Biochemist: A lone tryptophan sits in the largely helical site on our target, a bacterial CBS domain protein.

The target sequence is MSIGQFCIRDTVIVDKDDTIVEAAKVMRAHHVGSVVVVEEAEGGCKPLGILTDRDLVVEILAEEVAPDAVTVGDVMSFELVTAQEQDGLWETLQRMRAHGVRRIPVVDERGLLVGIISADDYLEILAGELGELARLLAREKGREEQARSA

The starting minibinder is MSEEEFRRFNELLERLLEVLRVVRESGDEEFARRAEERMELAREFMRRLEEMAEEDPEEDDEELEELEFRFLEAMMEFMELVAEFIFSDRQ

Folding the sequences together gives this model.
């Protein structure tokens, strides 16, 4: 099982020069708590960092700054941790834990943004995979019972 | 923790119980014991998550975040154990 199979490909992005007000509007419009900060590159976008709604709240409240004067680049996380499409789910989860990040951008071999995955996405992935195992076991039992009854 | 997230945890636990019943019926006592150990660990993490969500709904608890990661890791280990059981018997 690889990250490329399970990552969220409809990724919400912003530019580092956008204001935090613009970023907040993007988060609200797309119903997301985080966005990937990118720069354009040939063939796609390269991730620079992640901005969360928590980052916005803490920065604004703690600093009492005028929100329309602050850019995404001013507040975004500077530690960039990424996963590649071919990385395993286990390896990626351990990387997220080791770096203390709940969200990780997924990139291709060229470093271009492909998607994003979060710790919460792992709940959905695991429920789906375990559900498949349960259905496999139930199908084997149901086939045996039908063969006996038929 | 949101209602949606809590619902996902409970759905996952129900799936675990379904799989564990089949493991118990397998007749492989050592495998069943190992699977039940993983299940008890998952229940403990889930219980802790519920307690923390009810007592203090504050979101920025590093302990809660670490507990969620440990729960996810335990679930992935359980899935590997069950998958090995299912597919190894078919060889």
């Amino acid at each position: 099982m690889s990250i490329g199979q399970f990552c969220i490909r409809d990724t919400v992005i912003v530019d580092k020069d956008d204001t935090i007000v613009e970023a907040a509007k993007v988060m609200r419009a797309h119903h997301v708590g985080s966005v990937v900060v990118v720069e354009e590159a040939e063939g796609g976008c390269k991730p620079l960092g992640i901005l969360t709604d928590r980052d916005l709240v803490v920065e604004i409240l703690a600093e009492e700054v005028a929100p329309d004067a602050v850019t995404v680049g001013d507040v975004m996380s500077f530690e960039l941790v990424t996963a590649q499409e071919q990385d395993g789910l286990w390896e990626t989860l351990q990387r997220m834990r080791a770096h203390g990040v709940r969200r990780i951008p997924v990139v291709d071999e060229r470093g271009l943004l492909v998607g994003i995955i979060s710790a919460d996405d792992y709940l959905e992935i695991l429920a789906g995979e375990l559900g498949e195992l349960a259905r496999l076991l139930a199908r084997e039992k149901g086939r045996e019972e039908q063969a006996r009854s038929a | 923790m949101s209602e949606e997230e809590f619902r996902r945890f409970n759905e996952l636990l129900e799936r675990l119980l379904e799989v564990l019943r089949v493991v118990r019926e397998s007749g492989d006592e050592e495998f069943a014991r190992r699977a039940e150990e993983r299940m008890e660990l998952a229940r403990e993490f889930m219980r802790r998550l519920e307690e923390m969500a009810e007592e203090d709904p504050e979101e920025d608890d590093e302990e809660l975040e670490e507990l969620e990661f440990r729960f996810l890791e335990a679930m992935m280990e359980f899935m590997e154990l069950v998958a090995e059981f299912i597919f190894s018997d078919r060889q």

Structural biologist: That is the target's W90, near a run of leucines facing the binder's first and third helices. Every structure and binding effect here is computed, not measured. Edited positions are the binder's, and the residues they touch are the target's.

Biochemist: First comes V22Q+M79Y. V22 touches L137, and M79 touches L126, E129 and L130. Is binding diminished?

Structural biologist: No, it is predicted to be enhanced, so both edits stay. Q22 adds A138. Y79 trades L126 for the target's M1, W90 and L133, and hydrogen-bonds to E129. A broad ring with a polar tip plausibly suits this mixed surface, though either edit could be responsible.

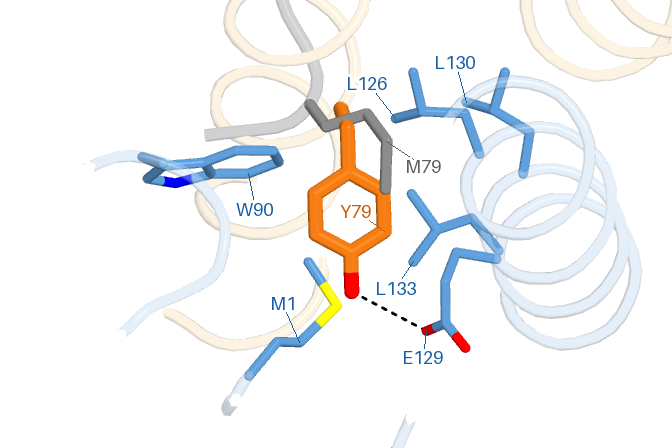
M79Y near M1, W90, E129 and L133, with the old side chain gray, the new one orange and target residues blue. Each close-up shows one of several predicted models, with close polar atoms joined by dashes; the description keeps to bonds found in a majority of the models.

Biochemist: L72 nestles among L93, A119, Y122 and L123. True or false: relative to the best design so far, L72N favors binding.

Structural biologist: False; it is predicted to disfavor binding strongly, and no reliable pose emerges. A polar amide is probably a poor substitute in this greasy pocket.

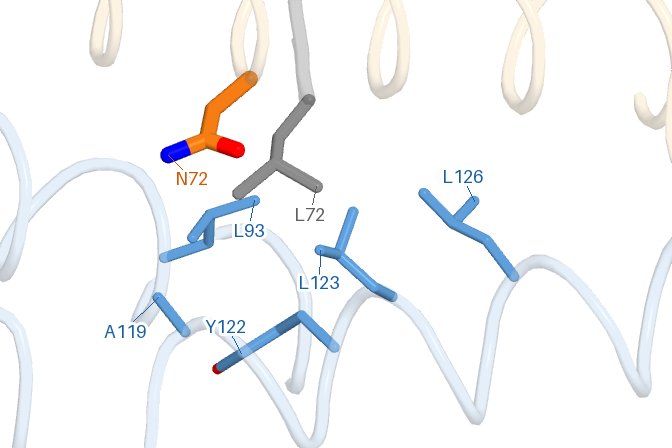
L72N beside L93, A119, Y122 and L123.

Biochemist: In E55R+M76F, E55 has no lasting contact, while M76 meets W90 and L93. Worse or better?

Structural biologist: Neither; predicted binding is about the same, and the mutant is set aside. R55 finds no steady partner. F76 reaches the target's M1, L89, W90, Y122 and L126, but the binder's L16 and F71 lose contacts, perhaps offsetting that.

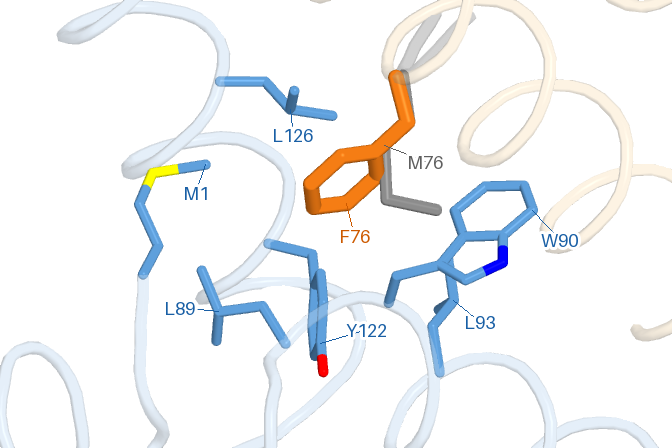
M76F among M1, L89, W90, Y122 and L126.

Biochemist: For L12I+M75R, L12 lies against L126 and A127, and M75 grazes L126 and L130. Is binding diminished?

Structural biologist: Yes, sharply in the prediction, with no trustworthy pose. A charge beside leucines could be costly, as could isoleucine's branching in a helix.

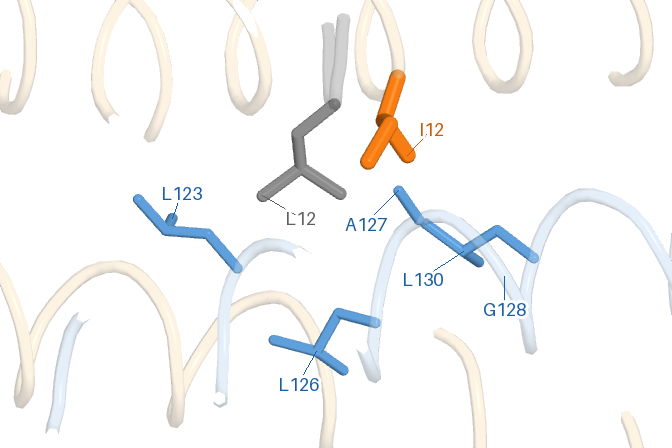
L12I, overlaid on the earlier design's pose, near L126, A127 and L130.

Biochemist: M76F+F78L changes the methionine on W90 and L93, and a phenylalanine on L130. True or false: it favors binding.

Structural biologist: True, as modelled, and both edits are kept. F76 adds L89, Y122 and L126, while L78 retains L130. Since M76F brings no gain alongside E55R, the benefit may depend on its partner.

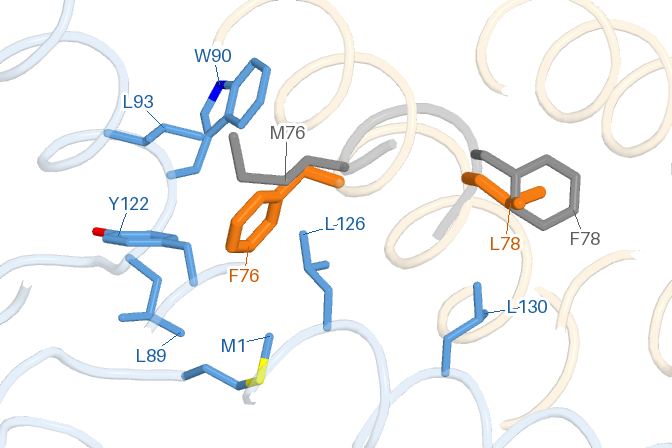
M76F+F78L with L89, W90, L93, Y122, L126 and L130.

Biochemist: Next is R8T+R90L. R8 forms a salt bridge with E124 and touches A127; the binder's R90 skims E140 and E144. Worse or better?

Structural biologist: Far worse, by prediction. T8 touches L123, and L90 rests on E140. Losing the salt bridge may hurt, and leucine offers an acidic neighbor no charge partner.

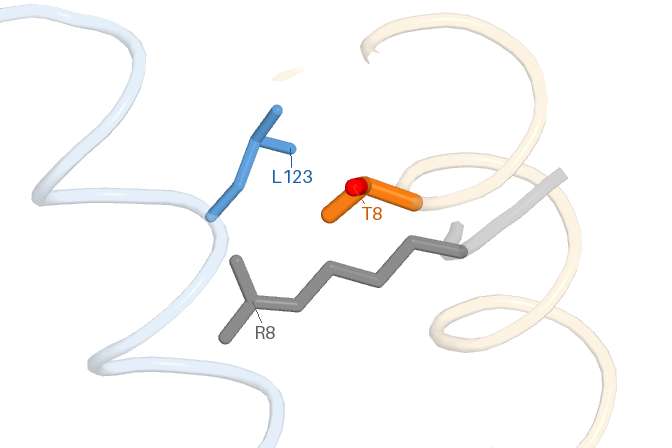
R8T near L123, with the old binder overlaid on the new pose.

Biochemist: In F69I+F76W, F69 covers L93, M96 and R97, and F76 spans L89, W90, L93, Y122 and L126. Is binding diminished?

Structural biologist: Yes, the computed drop is large. I69 loses M96; W76 gains the target's M1 and I125 but loses L93. One side chain may be too small, or the other too bulky.

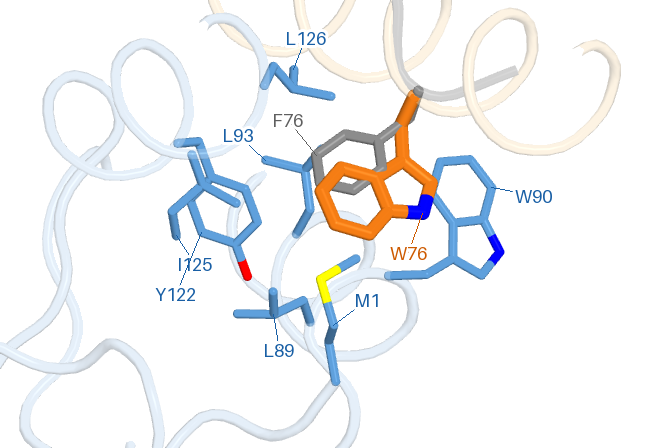
F76W among M1, L89, W90, L93, Y122, I125 and L126.

Biochemist: F69Y+A83W alters that same F69 and an alanine just brushing L133. True or false: it favors binding.

Structural biologist: False; weaker binding is expected. W83 settles against L133, but Y69 also loses M96. Its hydroxyl may fit poorly there, though the tryptophan could be the cause.

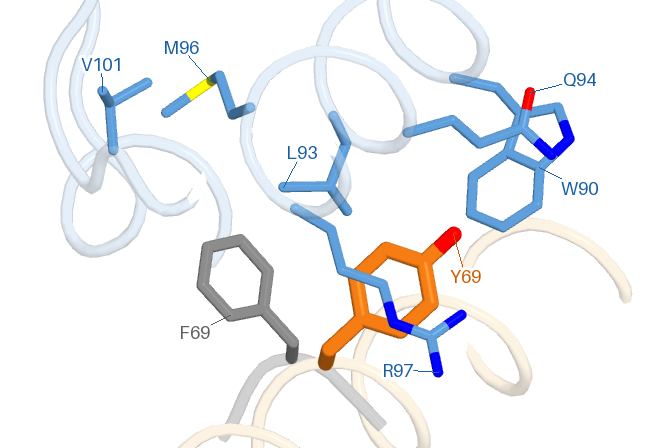
F69Y beside L93, M96 and R97.

Biochemist: With L72F+F76L, L72 is on L93, Y122 and L123, and F76 is in the patch around W90. Worse or better?

Structural biologist: Much worse, the prediction says. F72 adds L126, and L76 keeps the same neighbors, so these contacts don't explain it. Shape may matter beyond greasiness.

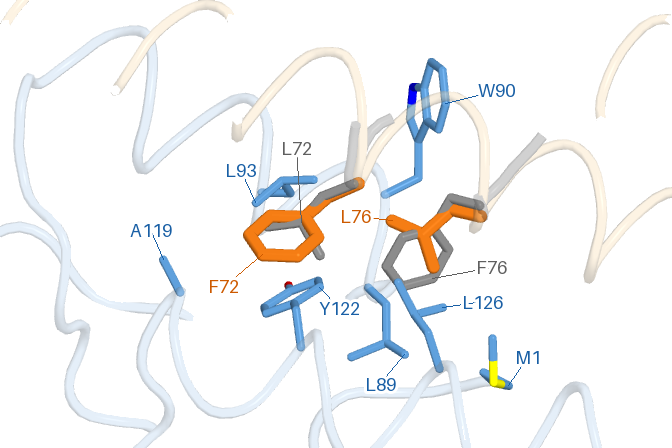
L72F+F76L among L89, W90, L93, Y122 and L126.

Biochemist: For V19I+Y79M, V19 touches L137 and A138, and Y79 touches the target's M1, E129 and L133. Is binding diminished?

Structural biologist: Yes, it is predicted to fall steeply. I19 shifts to L130 and A134, and M79 returns to L126, E129 and L130. That fits tyrosine being useful, but V19I clouds the comparison.

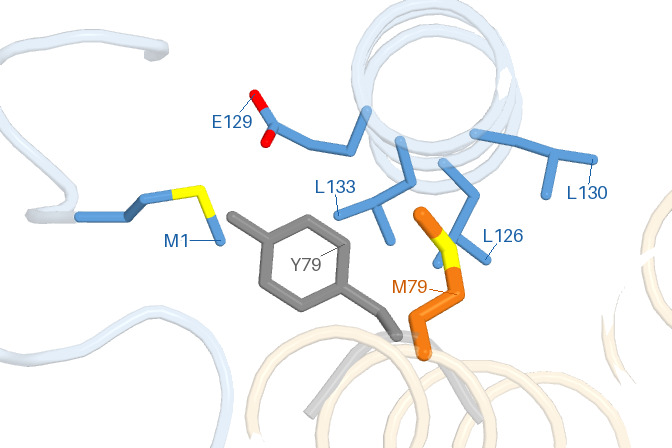
Y79M near M1, L126, E129, L130 and L133.

Biochemist: In R70S+L78Y, R70 sits near the like-charged R97, and L78 is on L130. True or false: it favors binding.

Structural biologist: False; it is computed to disfavor binding, although S70 hydrogen-bonds to R97 and Y78 still touches L130. The binder's R8 and F9 lose A127, so the larger ring might disturb the first helix's fit.

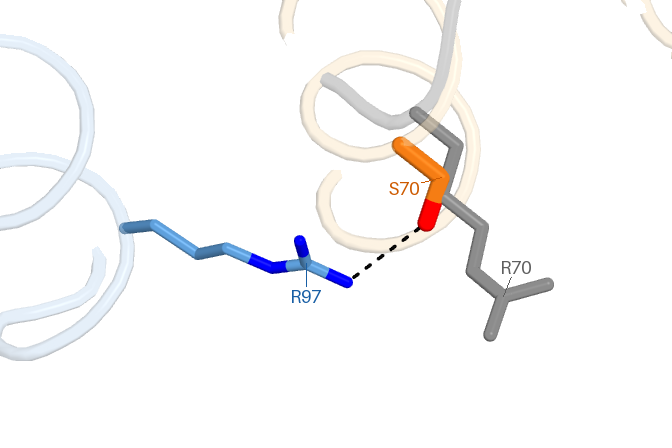
R70S next to R97.

Biochemist: E65 leans on R102. Is binding worse or better with E65M?

Structural biologist: Better in the model, and the edit is carried forward. M65 lies along G100, V101 and R102, a loop that seems to suit a flexible, nonpolar chain. The binder's E58 also gains a salt bridge to R54, and its E59 to R102 and R103.

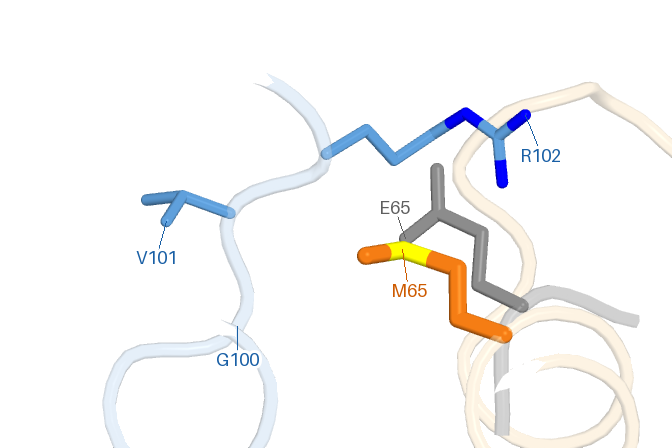
E65M against G100, V101 and R102.

Biochemist: L72V changes the leucine among L93, A119, Y122 and L123. Is binding diminished?

Structural biologist: Yes, greatly, as predicted. V72 keeps the others but misses A119. Taken with asparagine and phenylalanine, this suggests the pocket needs leucine's length and shape as well as its hydrophobicity.

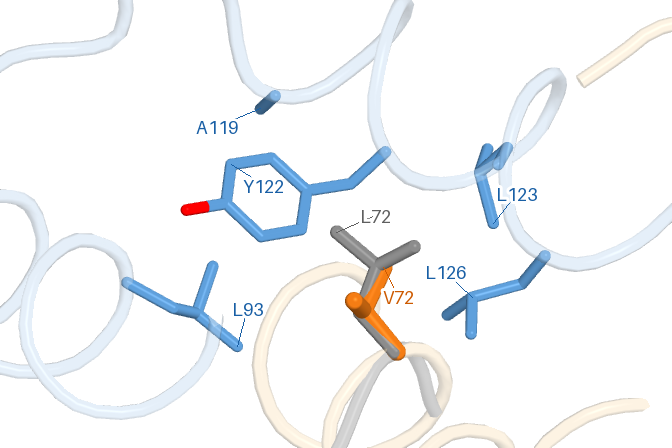
L72V beside L93, A119, Y122 and L123.

Biochemist: In F69I+E73F, F69 covers L93, M96 and R97. E73 touches W90, hydrogen-bonds to Q94 and forms a salt bridge with R97. True or false: the mutant favors binding.

Structural biologist: False; the expected loss is large. I69 again misses M96, while F73 touches L93 and Q94 but cannot make either polar bond. Both losses could contribute.

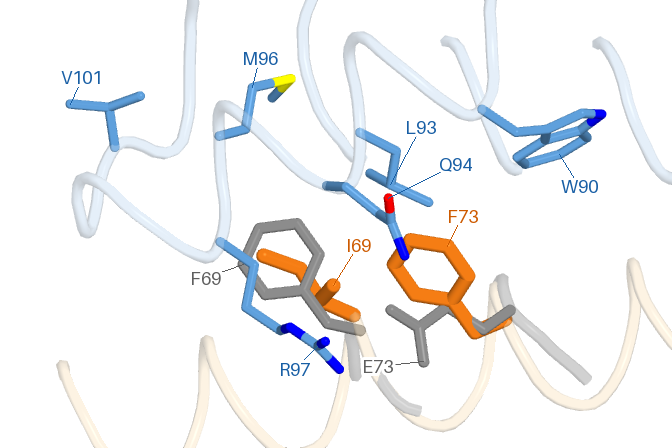
F69I+E73F with W90, L93, Q94, M96 and R97.

Biochemist: For E77D+E80Y, E77 rests on W90, and E80 only grazes it. Worse or better?

Structural biologist: Predicted to be far worse. Both new residues hardly reach W90, and the binder's L12, L16 and V19 lose contacts. Aspartate may be too short, though that scarcely explains so large a drop.

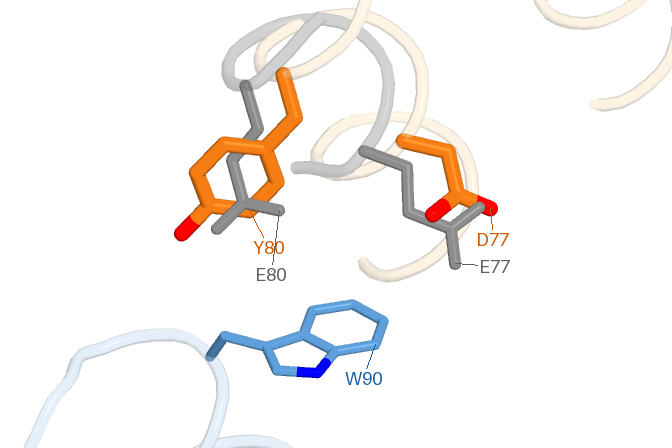
E77D+E80Y near W90.

Biochemist: Which design comes out best overall?

Structural biologist: The one carrying V22Q+E65M+M76F+F78L+M79Y, with a confidently modelled interface and far better predicted binding than the start.

Its sequence is MSEEEFRRFNELLERLLEVLRQVRESGDEEFARRAEERMELAREFMRRLEEMAEEDPEEDDEELMELEFRFLEAMFELYELVAEFIFSDRQ

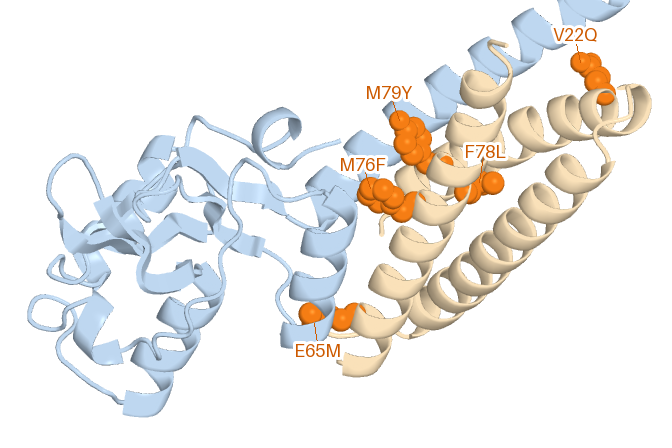
The final complex, with the target pale blue, the binder pale orange and side chains differing from the start as orange spheres.

Biochemist: So what does this target want from a binder?

Structural biologist: The predictions favor a closely fitted hydrophobic core. Single edits give the clearest evidence: leucine at binder position 72, between L93, A119, Y122 and L123, and methionine at 65, on the loop from G100 to R102. Paired edits point more tentatively to phenylalanine at 69 against M96, phenylalanine at 76 by W90, leucine at 78 on L130, and tyrosine at 79 by E129 and L133. The binder's L12 and V19 extend this nonpolar face.

At the edges, the predictions favor keeping complementary charges, with the binder's R8 facing E124 and its E73 facing R97, and a full-length glutamate at 77 against W90. They argue against polar, shorter or bulkier replacements at 72, and probably against swapping F69, putting a charge at 75 or trading salt bridges for extra hydrophobic bulk.